Mutating a nanobody against a Lolium translocase subunit

The target is a mitochondrial import inner membrane translocase subunit from Lolium: MDASGVNPRLLALIEEEKRKVIANEIIAKLTDTCWDKCITGSIGSSFSNSEVACLSNCAARFAELKMHIMQQFQKR

The starting nanobody, numbered sequentially like the target: QVQLQESGGGLVQAGGSLRLSCAASGRTDGILLSGWYRQAPGKERELVATITPRSVTDYADSVRGRFTIARDNAKNTVYLQMNSLNPEDTAVYYCNALSFDADDVKIVFYWGQGTQVTVSS

Predicted structure:
């Protein structure tokens, strides 16, 4: 136990979980924004070629975002 | 598309406090993560703190427990409360926003101009 009365391993797990919460919030917001931009038609139909292209471009932004998040968490 | 303006820097004695403000304007609805970075002379820019739109925060180890990042969503403003300052905190402090520009489908970083914080011994 440290001076705070909290197990150091538990503190490390809490901080790691907090970083996951941050990443999930960012990814969720990107997902919602991309859906709203790309999907303008009926629900339950197949996606048009333009909707597929839009979603594919957005998917590439997920990879970029994951790289940025990982770099930020590693530079503490 | 997003403009960031820092304020609140200045000269303070060791042990003192300052509060920095970063006002965001323009297309702020795409902001995914806001933060503060700092750069001391001759050193690389380093992350100080981040905050999400839902106010989940994270801090660099060197400032944890001394600095607090917060946001006021109504004013589109992010704050950095800096307590127990020491000379090693002397730097130019930059506000940053990681944003998604939906019109161009791009991840974009926005930076403010910086505000000087000087901590005298």
């Amino acid at each position: 136990m440290d001076a705070s009365g909290v197990n150091p391993r538990l503190l490390a797990l809490i901080e790691e979980e907090k970083r996951k919460v941050i990443a999930n919030e960012i990814i969720a917001k990107l997902t919602d924004t991309c859906w709203d931009k790309c999907i303008t038609g009926s629900i339950g139909s197949s996606f048009s070629n333009s909707e597929v292209a839009c979603l594919s471009n957005c998917a590439a932004r997920f990879a970029e975002l994951k790289m940025h998040i990982m770099q930020q968490f590693q530079k503490r | 598309q997003v403009q960031l303006q820092e304020s609140g820097g200045g000269l303070v004695q060791a042990g003192g406090s300052l509060r920095l403000s970063c006002a965001a304007s323009g297309r702020t609805d795409g902001i995914l993560l806001s933060g503060w970075y700092r750069q001391a002379p001759g050193k690389e820019r380093e992350l100080v703190a981040t905050i999400t739109p839902r106010s989940v925060t994270d801090y660099a180890d060197s400032v944890r427990g001394r600095f607090t990042i917060a946001r006021d969503n109504a004013k589109n403003t992010v704050y950095l409360q800096m307590n127990s300052l020491n000379p090693e905190d002397t730097a130019v402090y930059y506000c940053n926003a990681l944003s998604f520009d939906a019109d161009d489908v791009k991840i974009v970083f926005y930076w403010g101009q910086g505000t000087q914080v000087t901590v005298s011994s």

Every structure and every change in binding here is computed, not measured.

Problem: In the first trial, do the nanobody mutations V56->M, T57->A and V105->W weaken or strengthen the predicted grip?

Solution: They strengthen it, and this variant becomes the parent. In CDR3, W105 keeps valine's contacts with target K37, N57 and C58, adds C54 and R61, and forms a backbone hydrogen bond with R61. In CDR2, M56 trades target V21 for K18, while A57 retains its backbone bond to K18. The broad indole plausibly covers more surface, though the three mutations share the credit.

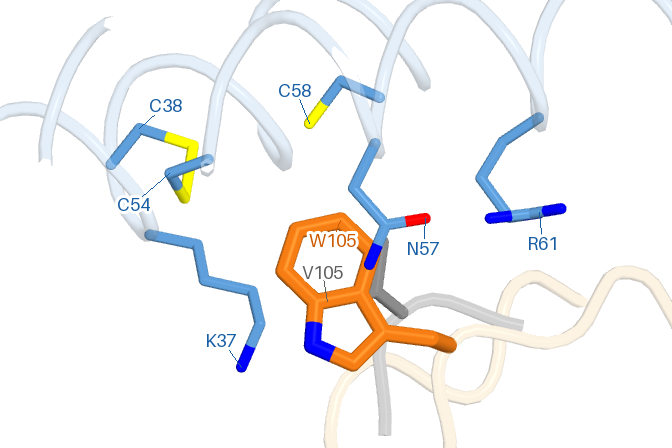
V105->W beside target K37, C54, N57, C58 and R61, with the old side chain gray, the new one orange and the target blue. Dashes in these pictures mark polar contacts in a single prediction; only those that persist from model to model count as bonds in the text.

Problem: Which way does predicted affinity move with L32->G, P53->N and F100->Y?

Solution: Sharply downward, with no reliable pose. In the parent, CDR1's L32 lies against target I26, K29 and L65, and F100 against L30, T33, C34 and R61. Removing one hydrophobic side chain and adding a hydroxyl to the other may spoil this packing.

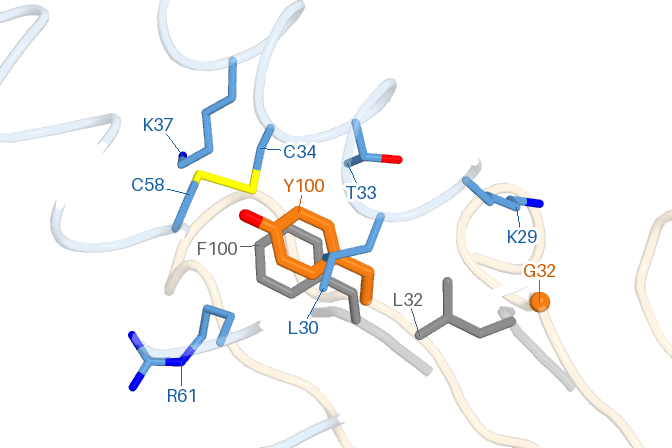
F100->Y and L32->G, laid onto the parent's pose near target K29, L30, T33 and R61.

Problem: Are L33->Q, T52->R and W105->T expected to weaken binding?

Solution: Yes, severely, and the complex cannot be modelled confidently. Binder L33 touched target I26, and T52 fitted against I22 and E25. Arginine may be too bulky there despite E25's opposite charge, and threonine cannot match tryptophan's reach.

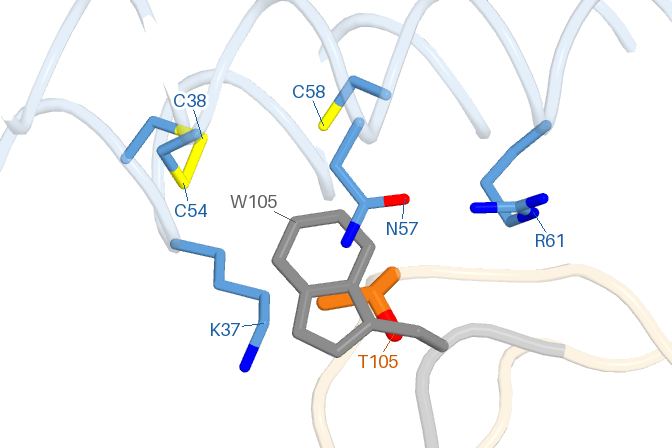
W105->T, overlaid on the parent's pose by target K37, C54, N57 and R61.

Problem: Are D29->Y, D58->Y and Y59->P bad news for predicted binding?

Solution: Yes, very bad, leaving no trustworthy pose. Binder D58 had salt bridges to target K18 and R19, which tyrosine cannot make. D29 bonded to target K29 through its backbone, and Y59 had no steady contact, though proline could distort CDR2.

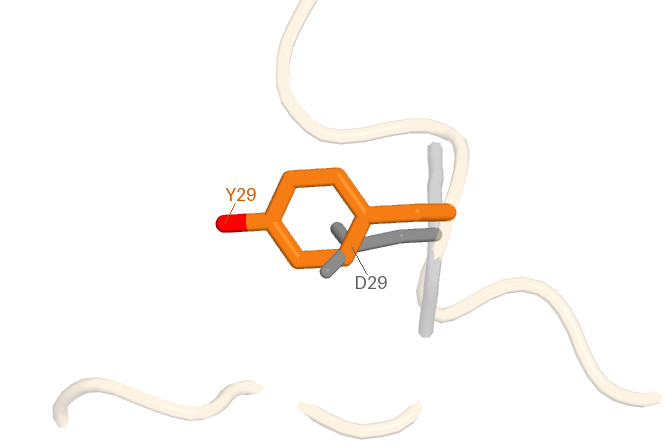
D29->Y, laid onto the parent's pose, with no target residue close enough to draw.

Problem: How should the variant with T52->G and Y59->N rank against the parent in modelled binding?

Solution: Above it, so it becomes the parent. G52 gives up threonine's hydrogen bond to target E25, but neighboring P53 now rests on E25 and I26, and N59 gains a backbone bond to target R76. Glycine may let CDR2 settle closer.

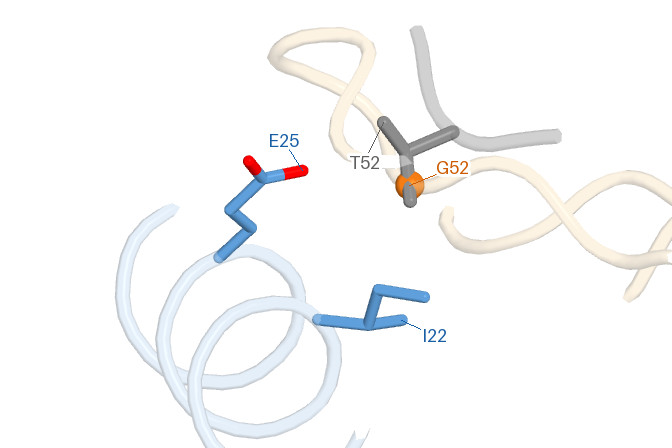
T52->G beside target I22 and E25.

Problem: Should we worry that P53->K and W105->H might wreck binding?

Solution: Yes, it is predicted to worsen greatly, with no dependable pose. Lysine puts a positive charge where proline met target E25, I26 and the likewise positive K29. Histidine probably covers less of tryptophan's patch.

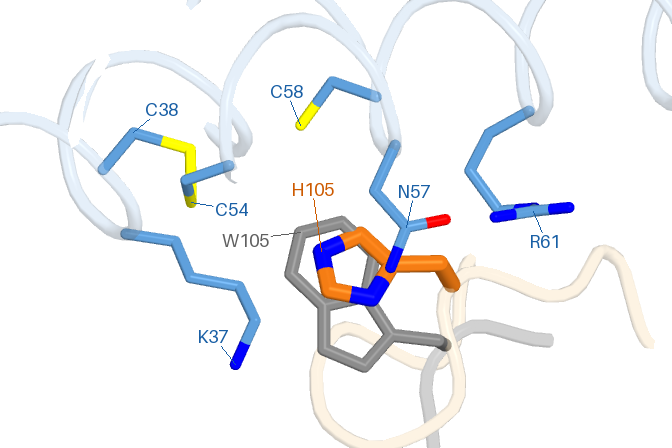
W105->H, overlaid on the parent's pose by target K37, C54, C58 and R61.

Problem: Do G30->D, D58->L and F109->N loosen or tighten the predicted hold?

Solution: They tighten it, giving a new parent. D30 forms a salt bridge with target K37, where glycine had no steady contact. L58 surrenders salt bridges to target R19 and R76 but escapes repulsion from E15 and packs against E15, K18, R19 and F73. Long charged side chains have greasy stems, which may suit leucine. N109 replaces packing on target H68 and Q72 with a hydrogen bond to H68.

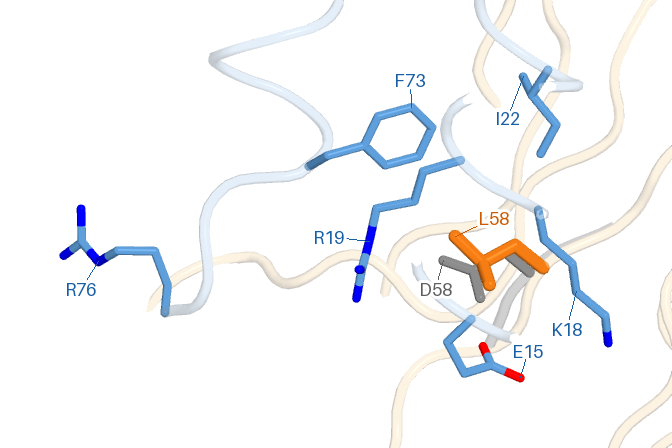
D58->L among target E15, K18, R19 and F73.

Problem: Where does computed affinity go with L33->I, S55->G and N59->L?

Solution: Downward. I33 still touches target I26, G55 gains a backbone bond to E25, and position 59 still only grazes E15. These contacts explain little, but elsewhere binder D30 and F100 both lose target K37.

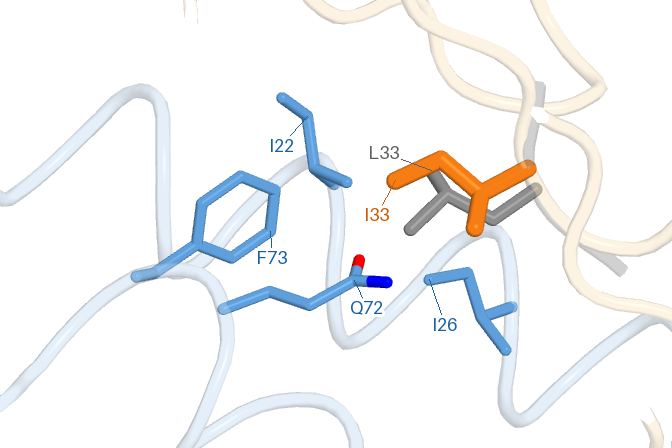
L33->I near target I22, I26 and F73.

Problem: Do F100->L and A102->V weaken predicted binding?

Solution: No, it looks about the same, and the parent stays. L100 keeps target L30 and R61 while losing T33 and K37, and V102 touches K37 as alanine did. The ring seems dispensable, at least alongside V102.

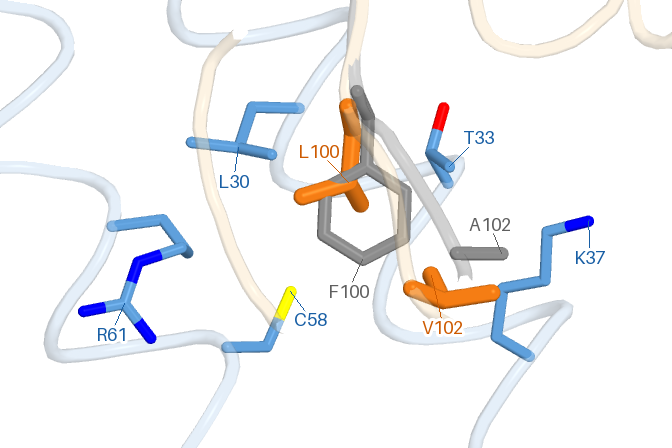
F100->L and A102->V near target L30, T33, K37 and R61.

Problem: Are L58->F, N59->D and I107->Q unwelcome news for modelled binding?

Solution: Yes, it weakens. F58 loses target K18, and D59 still hardly meets E15. I107 lay against target L30, R61, E64 and H68, with backbone bonds to the last two, whereas Q107 touches only L65. That loss may matter, as may the broken bridge from D30 to target K37.

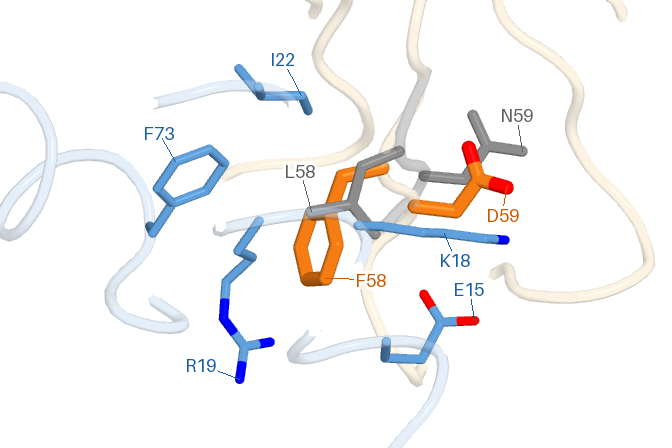
L58->F and N59->D near target E15, K18, R19 and F73.

Problem: Where does the variant with I31->V, R54->H and I107->V stand in predicted binding?

Solution: Far below the parent. V31 gains a backbone bond to target K29, and H54 preserves arginine's contacts with E25. The shorter V107 picks up target L65 but loses L30, R61 and both backbone bonds, suggesting that isoleucine's extra carbon helps seat CDR3. The D30 bridge also disappears.

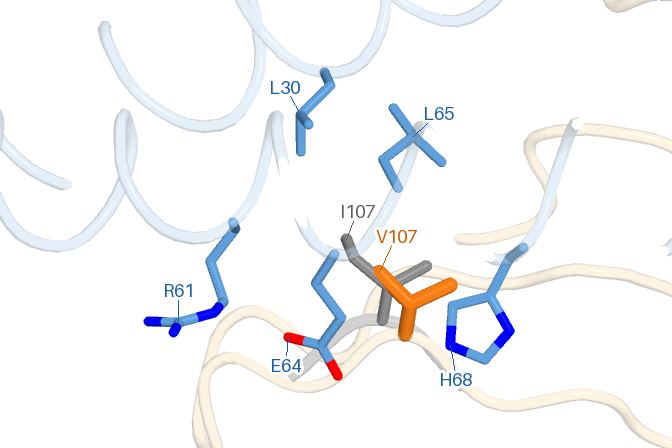
I107->V among target L30, R61, E64, L65 and H68.

Problem: Is there reason to fear L32->I, T50->I and F100->W?

Solution: Yes, predicted binding falls steeply. I32 loses target L30. I50 keeps target F73 and gains I22 but lacks the hydroxyl to bond with Q72. W100, although larger, loses target K37, as does D30, so added bulk may be shifting the loops.

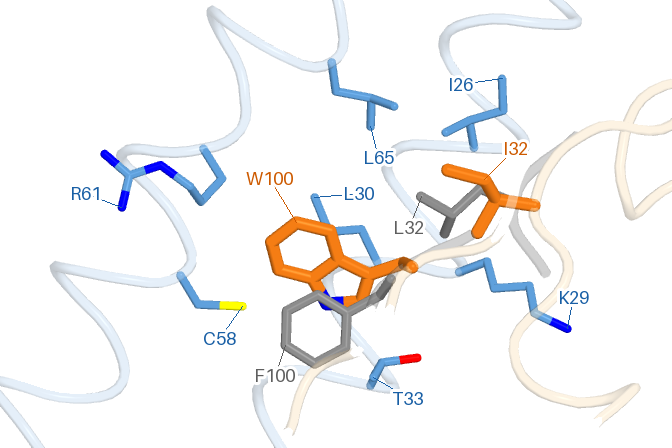
F100->W and L32->I near target I26, K29, L30, T33 and R61.

Problem: Do D30->N, F100->K and I107->F weaken or strengthen the modelled grip?

Solution: They weaken it greatly, and no convincing pose emerges. N30 lacks the charge that paired with target K37, K100 brings a positive charge toward K37 and R61, and F107 may crowd isoleucine's site.

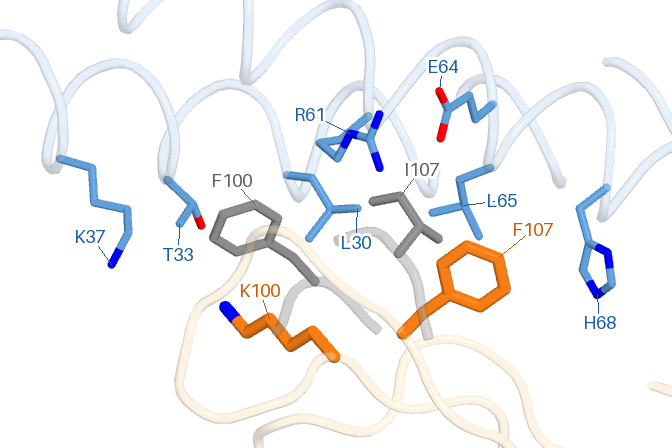
I107->F and F100->K near target L30, K37, R61 and H68.

Problem: Which direction does predicted affinity take with M56->V, L58->Y and W105->Y?

Solution: Steeply downward. V56 and Y58 both lose target K18, and Y105 no longer reaches target C38 or C58. Reduced coverage at both ends of the interface is a plausible cause, and the D30 bridge goes too.

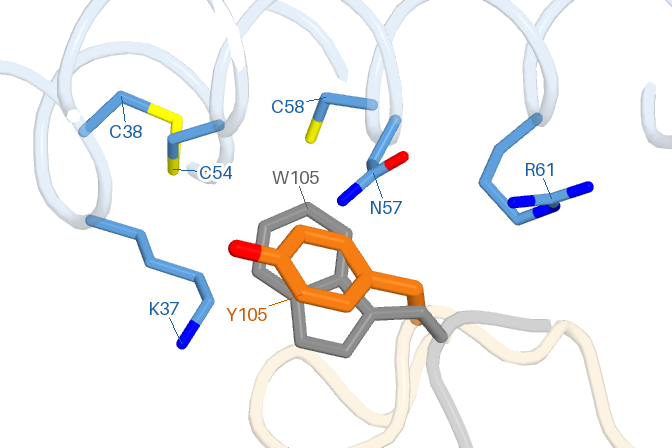
W105->Y beside target K37, C38, C54, N57 and C58.

Problem: Are L32->W, L98->A and F100->I predicted to hurt binding?

Solution: Yes, badly. W32 exchanges target L30 for I69, A98 loses leucine's contact with H68, and I100 leaves phenylalanine's partners for L65 alone. The hydrophobic center appears rearranged, and D30 again loses target K37.

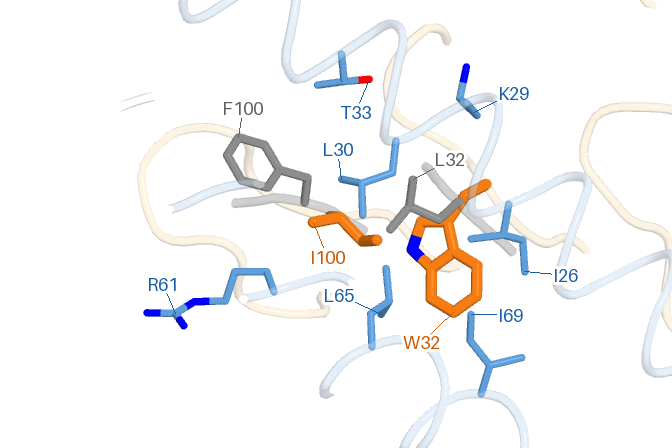
L32->W and F100->I near target I26, L30, R61, L65 and I69.

Problem: Do P53->K, L58->Q and I107->Q bode ill for computed binding?

Solution: Yes, very ill, with no credible pose. Three nonpolar residues, which touched target I26, F73 and L30 respectively, become charged or polar, probably undermining the packing in both CDR2 and CDR3.

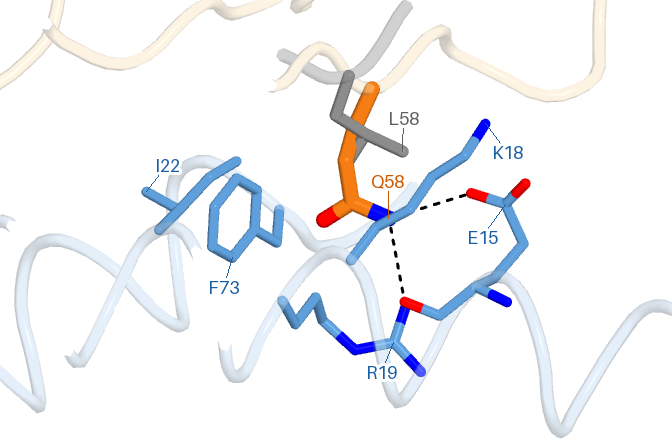
L58->Q near target E15, K18, R19 and F73.

The best design overall comes from the seventh trial and carries G30->D, T52->G, V56->M, T57->A, D58->L, Y59->N, V105->W and F109->N. Its predicted binding is far better than the start's, with moderate confidence in the interface.

Its sequence is: QVQLQESGGGLVQAGGSLRLSCAASGRTDDILLSGWYRQAPGKERELVATIGPRSMALNADSVRGRFTIARDNAKNTVYLQMNSLNPEDTAVYYCNALSFDADDWKIVNYWGQGTQVTVSS

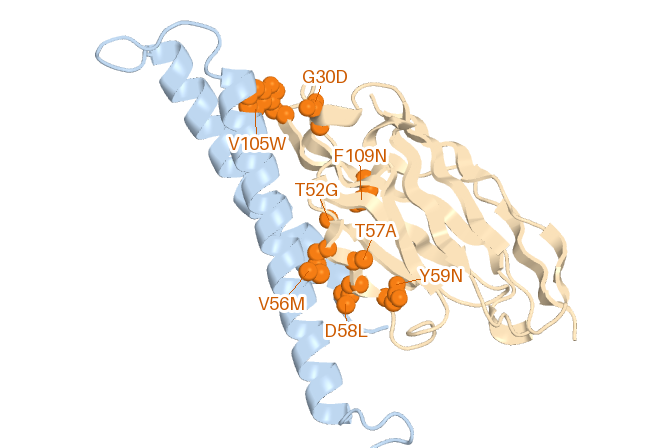
The final complex, with the target pale blue, the nanobody pale orange and the mutated side chains as orange spheres.

What does this target want? With no mutation tested alone, the predictions favor a combination of well-fitted nonpolar side chains along its helices. In CDR3, that means tryptophan at 105 against target C38, C54 and C58, isoleucine at 107 against L30 and H68, and phenylalanine or perhaps leucine at 100. Binder L32, L33 and P53 cover target I26, helped perhaps by glycine at 52, while M56 and L58 lie along target K18.

The favored polar partners are binder D30 for target K37, T50 for Q72 and N109 for H68. The D30 bridge is missing from every weaker variant of the final design that has a usable pose. The predictions argue against lysine at 53 or 100, smaller residues at 105, aromatics at 58 and replacing I107. Even mild hydrophobic swaps often accompany predicted losses, so shape seems to matter as much as greasiness.